Substitutions in a minibinder against 4-carboxymuconolactone decarboxylase

The target is 4-carboxymuconolactone decarboxylase from Actinomycetes, and the sequence used may be one domain of it. The site is a mostly helical surface that combines a nonpolar patch with acidic and basic side chains.

Target sequence: MTKRLDKGKHWFNEVYGEGKADGLIEMQTGLAQDLARFGVEFNFGDIYSRPGLTLAQRELLTLASLVTIGGLEAQLRGHTRGAIRVGCTPTEIIETVIHTVQYSGFPKALNAIRVVTDQLVELGIEIPPALGPDDD

Starting design, a helical minibinder of 66 residues: SLKAAAKELLRRAQEAGNPEIVMQAIQLYFSVEDLEKEGIDDSSQRGQRIRARIQRLMDQLRAEAQ

Here is the predicted structure of the unmutated complex.
Amino acid sequence: MTKRLDKGKHWFNEVYGEGKADGLIEMQTGLAQDLARFGVEFNFGDIYSRPGLTLAQRELLTLASLVTIGGLEAQLRGHTRGAIRVGCTPTEIIETVIHTVQYSGFPKALNAIRVVTDQLVELGIEIPPALGPDDD
Amino acid sequence: SLKAAAKELLRRAQEAGNPEIVMQAIQLYFSVEDLEKEGIDDSSQRGQRIRARIQRLMDQLRAEAQ
Repeated sequence: MTKRLDKGKHWFNEVYGEGKADGLIEMQTGLAQDLARFGVEFNFGDIYSRPGLTLAQRELLTLASLVTIGGLEAQLRGHTRGAIRVGCTPTEIIETVIHTVQYSGFPKALNAIRVVTDQLVELGIEIPPALGPDDD
Repeated sequence: SLKAAAKELLRRAQEAGNPEIVMQAIQLYFSVEDLEKEGIDDSSQRGQRIRARIQRLMDQLRAEAQ
């Protein structure tokens, strides 16, 4: 077993939970296990492990990227779950989606917010109330 | 059980060649594992939401197969 893979699994599990890296790889079929392993090693072992941002900050950046790309529902759900696990608040997650409107537009954010809020509810998390117009 | 349901969804998604649903099934399986570790029952509100999403994805696979 390589130190690169061990490091990747450590950081993957810090985001998703104990045993989850092994679960991801095992559940892929044949050669797709190599692709999952590459993702664990590179995304988590090489990038998420860097000291310059916290895991919470990295999850919010990842969510913003996924919103902007669009059409990646499974990844958006998984990283919403991961963001909560590493200490992002529901407010921070929702604000990240709102923030993307400025450069990615309303349609992608509206599609993403439905997925994100559904995933938060699935985790048992109450959606923060609307702030409404500025008259509070 | 929810774990068996998530595994069956995974199996059917792989058989159908639907990579989006494969990945959603894996994430649902992770969510079921988390419920078990937290001691939350399959009949709970959270368990029922997971079951509903599994069913919707199963229905989606069925509709795509025609």

All structures and binding effects here are computed rather than measured, and may be mistaken.

In the starting model, binder helices 1 and 2 surround target Met27. Helix 2 also runs past target Lys20, Glu73, Ala74 and Arg81, while helix 3 meets target Arg77 and the stretch from Val121 to Gly124. Each variant is made from the best design so far, the incumbent, and compared with it. Substitutions always refer to the binder.

The first variant is Leu10Ile, at a helix 1 leucine that rests against target Met27. It scores far below the starting design, which remains the incumbent. The calculation cannot place the variant reliably, so there are no new contacts to read. Isoleucine branches next to the backbone, which may spoil the local packing or weaken the helix.

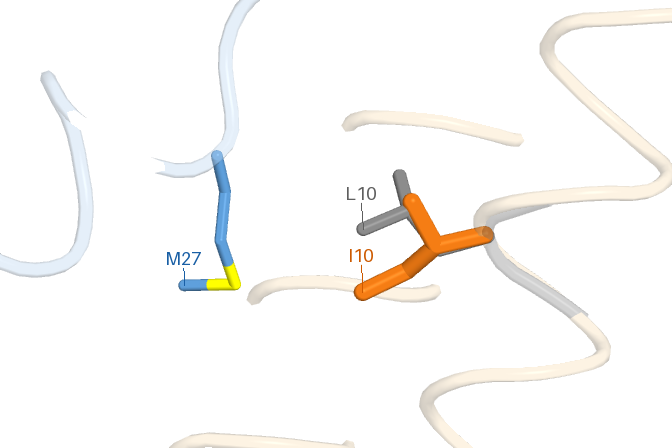
Leu10Ile laid onto the earlier pose, with the old side chain gray, the new one orange and target Met27 blue. In every panel, a dashed line is a polar contact in that particular model; some don't hold up in repeat predictions, and the text doesn't count them.

Glu20Arg/Arg53Tyr changes two charged residues. Binder Glu20 hydrogen bonds to the backbone of target Ala74 and lies near the like-charged Glu73. Binder Arg53 lies against target Arg77 and forms a salt bridge with Glu122. The pair is strongly disfavored by the calculation, and no dependable binding mode emerges. Losing the hydrogen bond or salt bridge may outweigh any relief of repulsion, but the two substitutions cannot be judged separately.

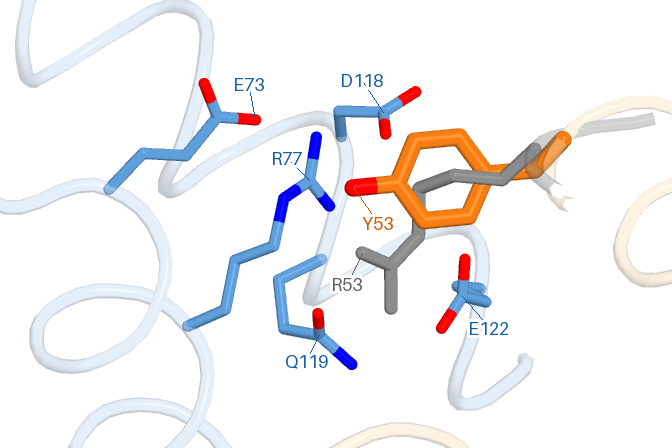
Arg53Tyr laid onto the earlier pose, with target Glu73, Arg77, Asp118, Gln119 and Glu122.

In Gln14His/Leu28Lys, the original glutamine hydrogen bonds to target Thr29 and the Met27 backbone, while the leucine only grazes target Glu122. This variant is a much poorer predicted binder. Its placement is uncertain, and either altered hydrogen bonding at position 14 or the loss of a nonpolar side chain at 28 could be responsible.

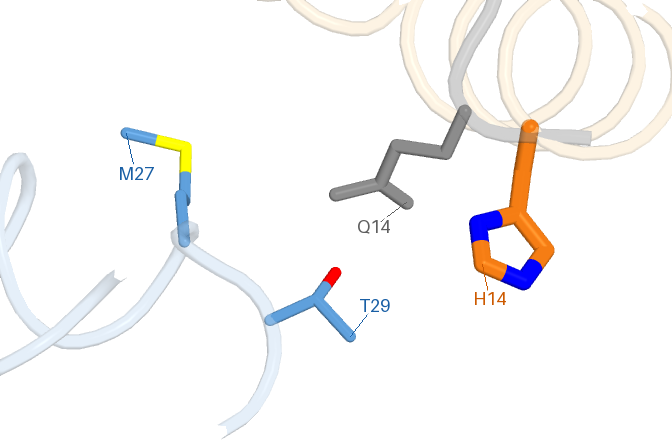
Gln14His superposed on the earlier pose, with target Met27 and Thr29.

Ile50His replaces a helix 3 residue in contact with target Glu122. It is predicted to be tolerated, with no clear gain, and the incumbent stays. Histidine keeps that contact. Elsewhere, binder Gln27 gains a hydrogen bond to target Arg81 and binder Arg49 a salt bridge to target Asp118, while binder Glu20 loses its bond to target Ala74. These shifts may offset one another.

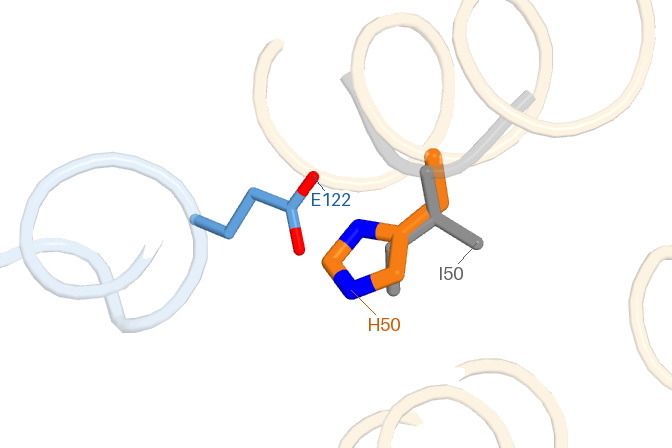
Ile50His beside target Glu122.

Leu28Glu/Arg46Tyr alters the leucine near target Glu122 and a helix 3 arginine that touches target Leu123 and Gly124 and hydrogen bonds to the Leu123 backbone. The variant scores far below the incumbent and has no reliable docked structure. Glutamate could repel target Glu122, and tyrosine may fail to replace the arginine's hydrogen bond, but neither effect is isolated.

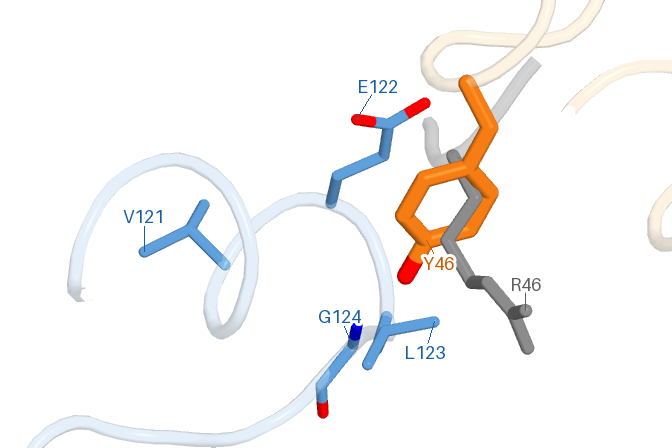
Arg46Tyr with target Val121, Glu122, Leu123 and Gly124.

Ile26Asn changes a helix 2 side chain that sits on target Leu24 and Met27. The substitution is predicted to be severely damaging, and the binder's position becomes uncertain. A polar amide is probably a poor match for this nonpolar patch, where it would give up water without finding good hydrogen bond partners.

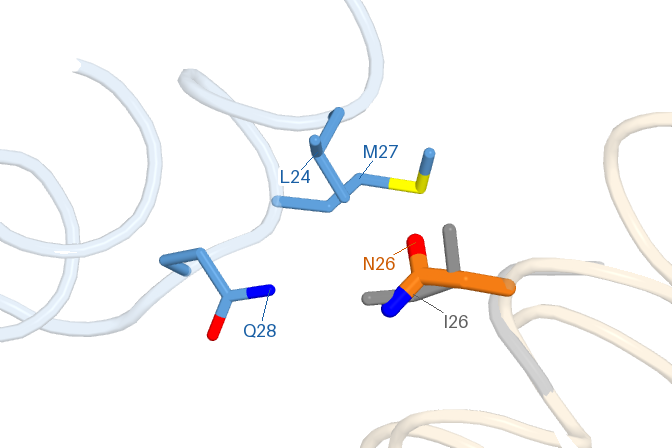
Ile26Asn laid onto the earlier pose, with target Leu24, Met27 and Gln28.

Leu10Phe puts an aromatic ring in place of the leucine touching target Met27. The calculation strongly disfavors it. The ring still meets Met27, but binder Gln14 loses its hydrogen bond to that residue's backbone, and binder Phe30 loses contact with target Gly23 and Met27. The extra bulk seems to displace its neighbors. Together with the isoleucine result, this suggests that leucine's shape matters here as well as its nonpolar character.

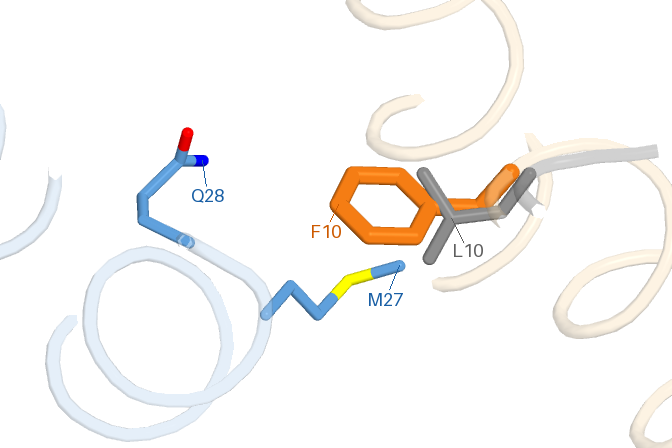
Leu10Phe with target Met27 and Gln28.

Phe30Glu replaces a helix 2 ring that contacts target Lys20, Gly23, Leu24, Met27 and Arg81. The result is a far poorer predicted binder, with no trustworthy model of the complex. Although glutamate could in principle pair with the lysine or arginine, that apparently cannot make up for a broad nonpolar surface.

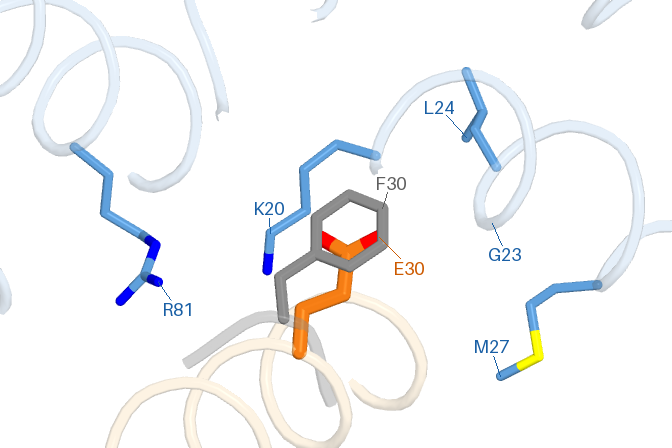
Phe30Glu among target Lys20, Gly23, Leu24, Met27 and Arg81.

Phe30Trp exchanges the same ring, which spans the site from target Met27 to Arg81, for an indole. It scores above the starting design and becomes the incumbent. Tryptophan keeps target Lys20 and Arg81 and trades Gly23, Leu24 and Met27 for Phe12 and Tyr16. Binder Ser31 gains hydrogen bonds to target Arg81 and Glu122, and binder Gln27 gains one to the target Ala74 backbone, although binder Gln14 loses its bond to target Thr29. The benefit plausibly comes from the larger ring reaching aromatic partners, helped by the new polar contacts.

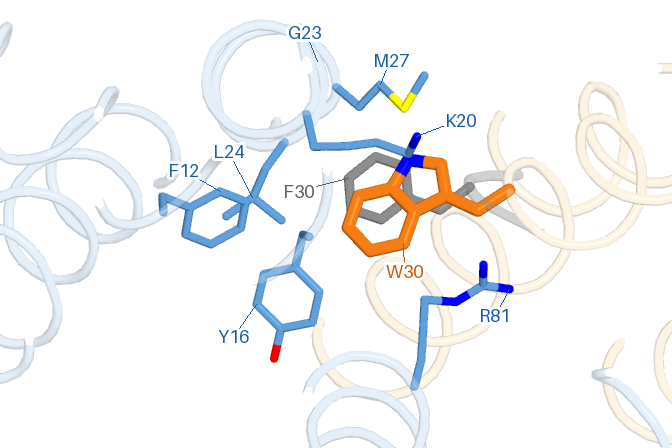
Phe30Trp with target Phe12, Tyr16, Lys20, Gly23, Leu24, Met27 and Arg81.

Ile26Leu is made on the Trp30 design, where the isoleucine touches target Met27. It scores about level with the incumbent and is not kept. Leucine reaches both target Leu24 and Met27, while binder Trp30 loses target Tyr16. Set beside the asparagine result, this suggests that position 26 needs a nonpolar side chain but allows some freedom of shape.

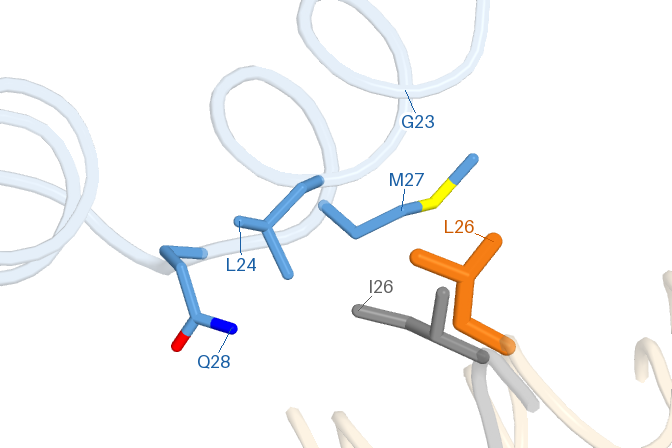
Ile26Leu with target Gly23, Leu24, Met27 and Gln28.

Val22Tyr enlarges a helix 2 residue that only brushes target Met27 and Gln28. It is heavily disfavored by the calculation. Tyrosine lies against Met27 and hydrogen bonds to its backbone, while binder Gln14 loses its own bond to that backbone and bonds to target Thr29. Displacing the glutamine may be costly, but the variant also gains interactions, and the contacts do not explain so large a drop.

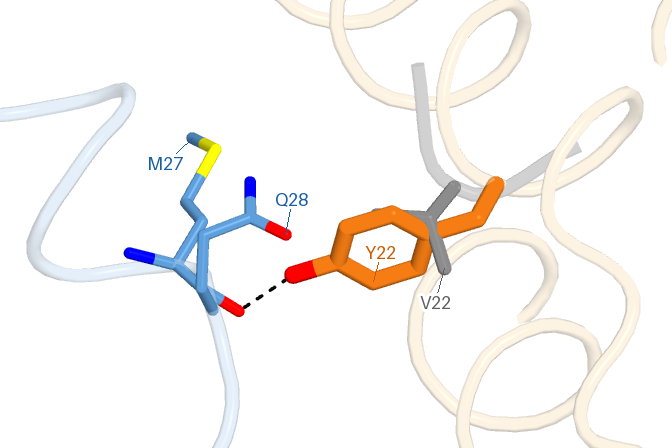
Val22Tyr beside target Met27 and Gln28.

Gln14Asn/Met23Leu shortens the amide bonded to the target Met27 backbone and replaces a helix 2 methionine touching target Leu24. This variant is a better predicted binder, and both substitutions are carried forward. Asparagine preserves the backbone hydrogen bond and adds contact with target Thr29, while leucine sits against target Ala74. Shorter, less flexible side chains may be easier to order on binding, though neither substitution can be credited alone.

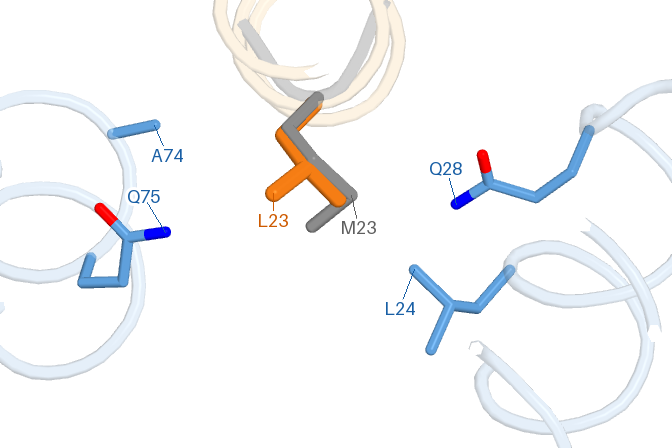
Met23Leu with target Leu24, Gln28, Ala74 and Gln75.

Leu28Phe changes only the leucine at the fringe of target Glu122. It is predicted to be very damaging, and the complex cannot be modeled with confidence. The slight original contact does not explain this. Every variant that replaces Leu28 fares badly, so it may support the binder's own helix packing, although only this variant isolates the position.

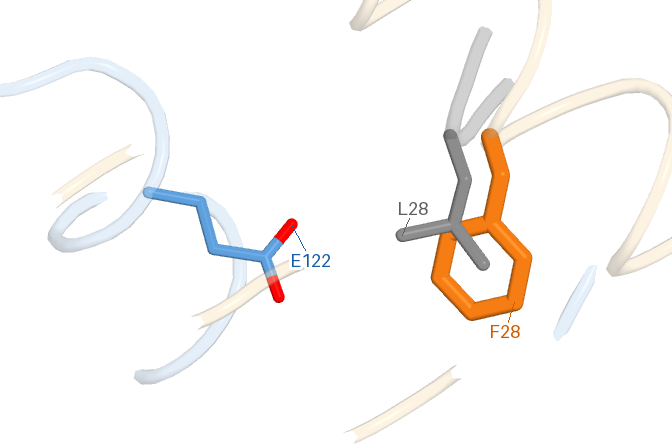
Leu28Phe near target Glu122.

Gln24Met replaces a helix 2 amide lying against target Glu73 and Ala74. The calculation shows no real preference, and glutamine stays. Methionine touches the same residues, which suggests that a neutral side chain of similar length can do the job without an amide.

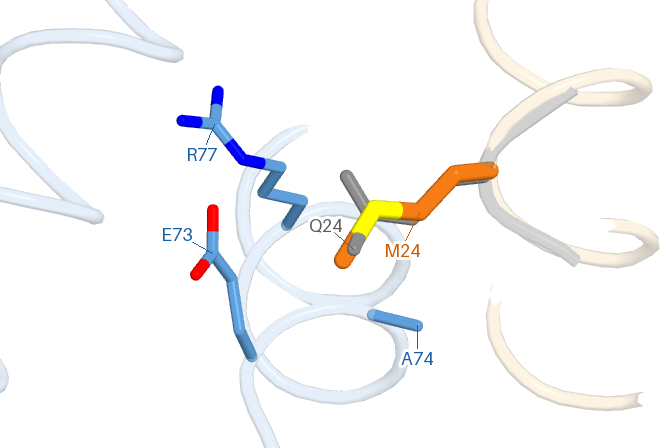
Gln24Met with target Glu73, Ala74 and Arg77.

Gln27Asn removes a methylene from the helix 2 residue that hydrogen bonds to the target Ala74 backbone. The substitution is predicted to be advantageous and joins the incumbent. Asparagine gives up that bond and hydrogen bonds to target Arg81 and Gln119, with its own backbone also bonding to Arg81. Binder Val22 gains contact with target Gln28. The shorter amide appears better placed to join the polar network around the arginine.

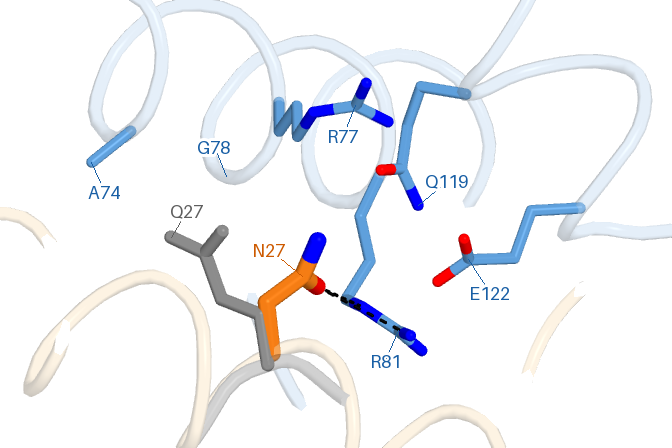
Gln27Asn with target Ala74, Arg77, Gly78, Arg81, Gln119 and Glu122.

Gln24Lys puts a positive charge where glutamine meets target Glu73 and Ala74. It scores below the incumbent. Lysine keeps both contacts and forms a salt bridge with Glu73, but binder Glu20 loses its packing and hydrogen bond with target Ala74. The new ion pair may be worth less than the interactions it displaces.

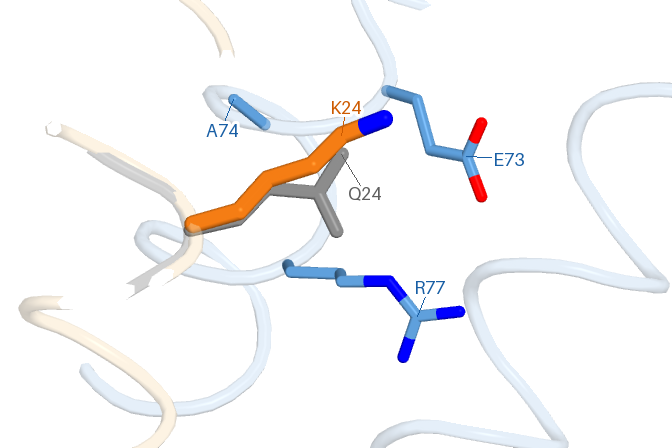
Gln24Lys with target Glu73, Ala74 and Arg77.

Ile50Val trims the side chain that leans on target Glu122. Predicted binding is essentially unchanged, and isoleucine is retained. Valine holds the same contact, as histidine does, so this position seems undemanding about size and polarity.

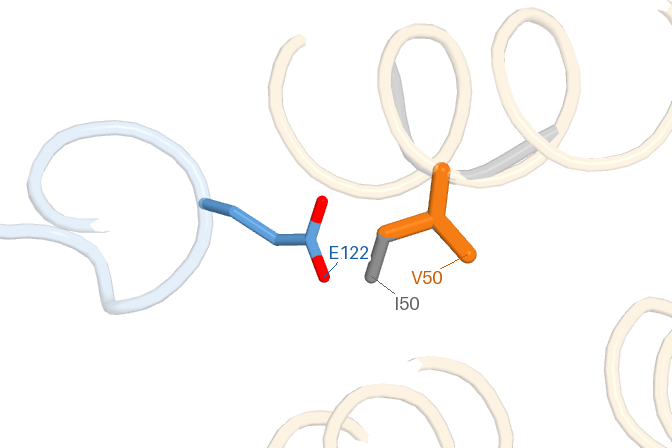
Ile50Val beside target Glu122.

Trp30Phe restores the starting residue where tryptophan contacts target Phe12, Tyr16, Lys20 and Arg81. The variant scores far below the incumbent. Phenylalanine keeps Lys20 and Arg81 but reaches neither aromatic residue, and a salt bridge gained between binder Glu33 and target Lys20 does not compensate. This supports the inference that the indole's reach is what makes it valuable.

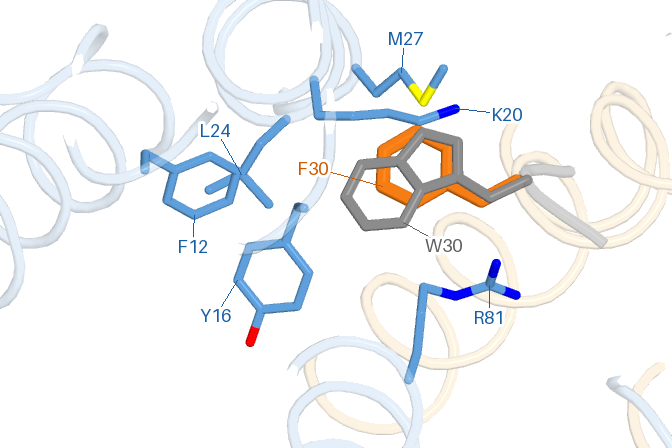
Trp30Phe with target Phe12, Tyr16, Lys20, Leu24, Met27 and Arg81.

The best design overall carries Gln14Asn/Met23Leu/Gln27Asn/Phe30Trp. It scores far above the starting design, and its interface is predicted with confidence.

Final sequence: SLKAAAKELLRRANEAGNPEIVLQAINLYWSVEDLEKEGIDDSSQRGQRIRARIQRLMDQLRAEAQ

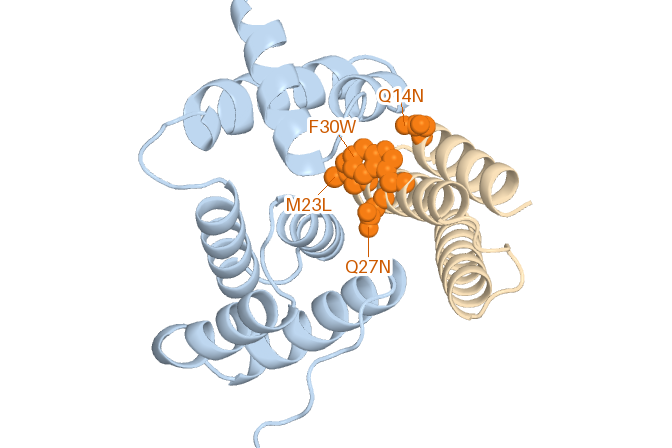
The final complex, with the target pale blue, the binder pale orange and the side chains that differ from the start as orange spheres.

The predictions favor an interface centered on binder helix 2. Position 30 does best with tryptophan, which reaches target Phe12 and Tyr16 while lying against Lys20 and Arg81. Short polar side chains suit the area around target Arg81: binder Asn27 and Ser31 link it to target Gln119 and Glu122, and binder Asp34 supplies a salt bridge, though positions 31 and 34 are untested. Around target Met27, the calculation prefers leucine at binder position 10 and isoleucine or leucine at 26, with an amide at 14 bonding to the target backbone. Asn14 and Leu23 are favored as a pair.

On helix 3, the modeled interface uses binder Arg49 and Arg53 to pair with target Asp118 and Glu122, and binder Arg46 to bond to the nearby target backbone, although none of these arginines is tested alone. There is latitude at position 50, and position 24 accepts glutamine or methionine.

The predictions argue against the polar replacements tried at 26 and 30, the smaller ring at 30, isoleucine at 10, aromatic bulk at 10, 22 or 28, and lysine at 24. They also counsel against adding a hydrogen bond or salt bridge without checking what it displaces, and against assuming that a residue with little target contact is free to change.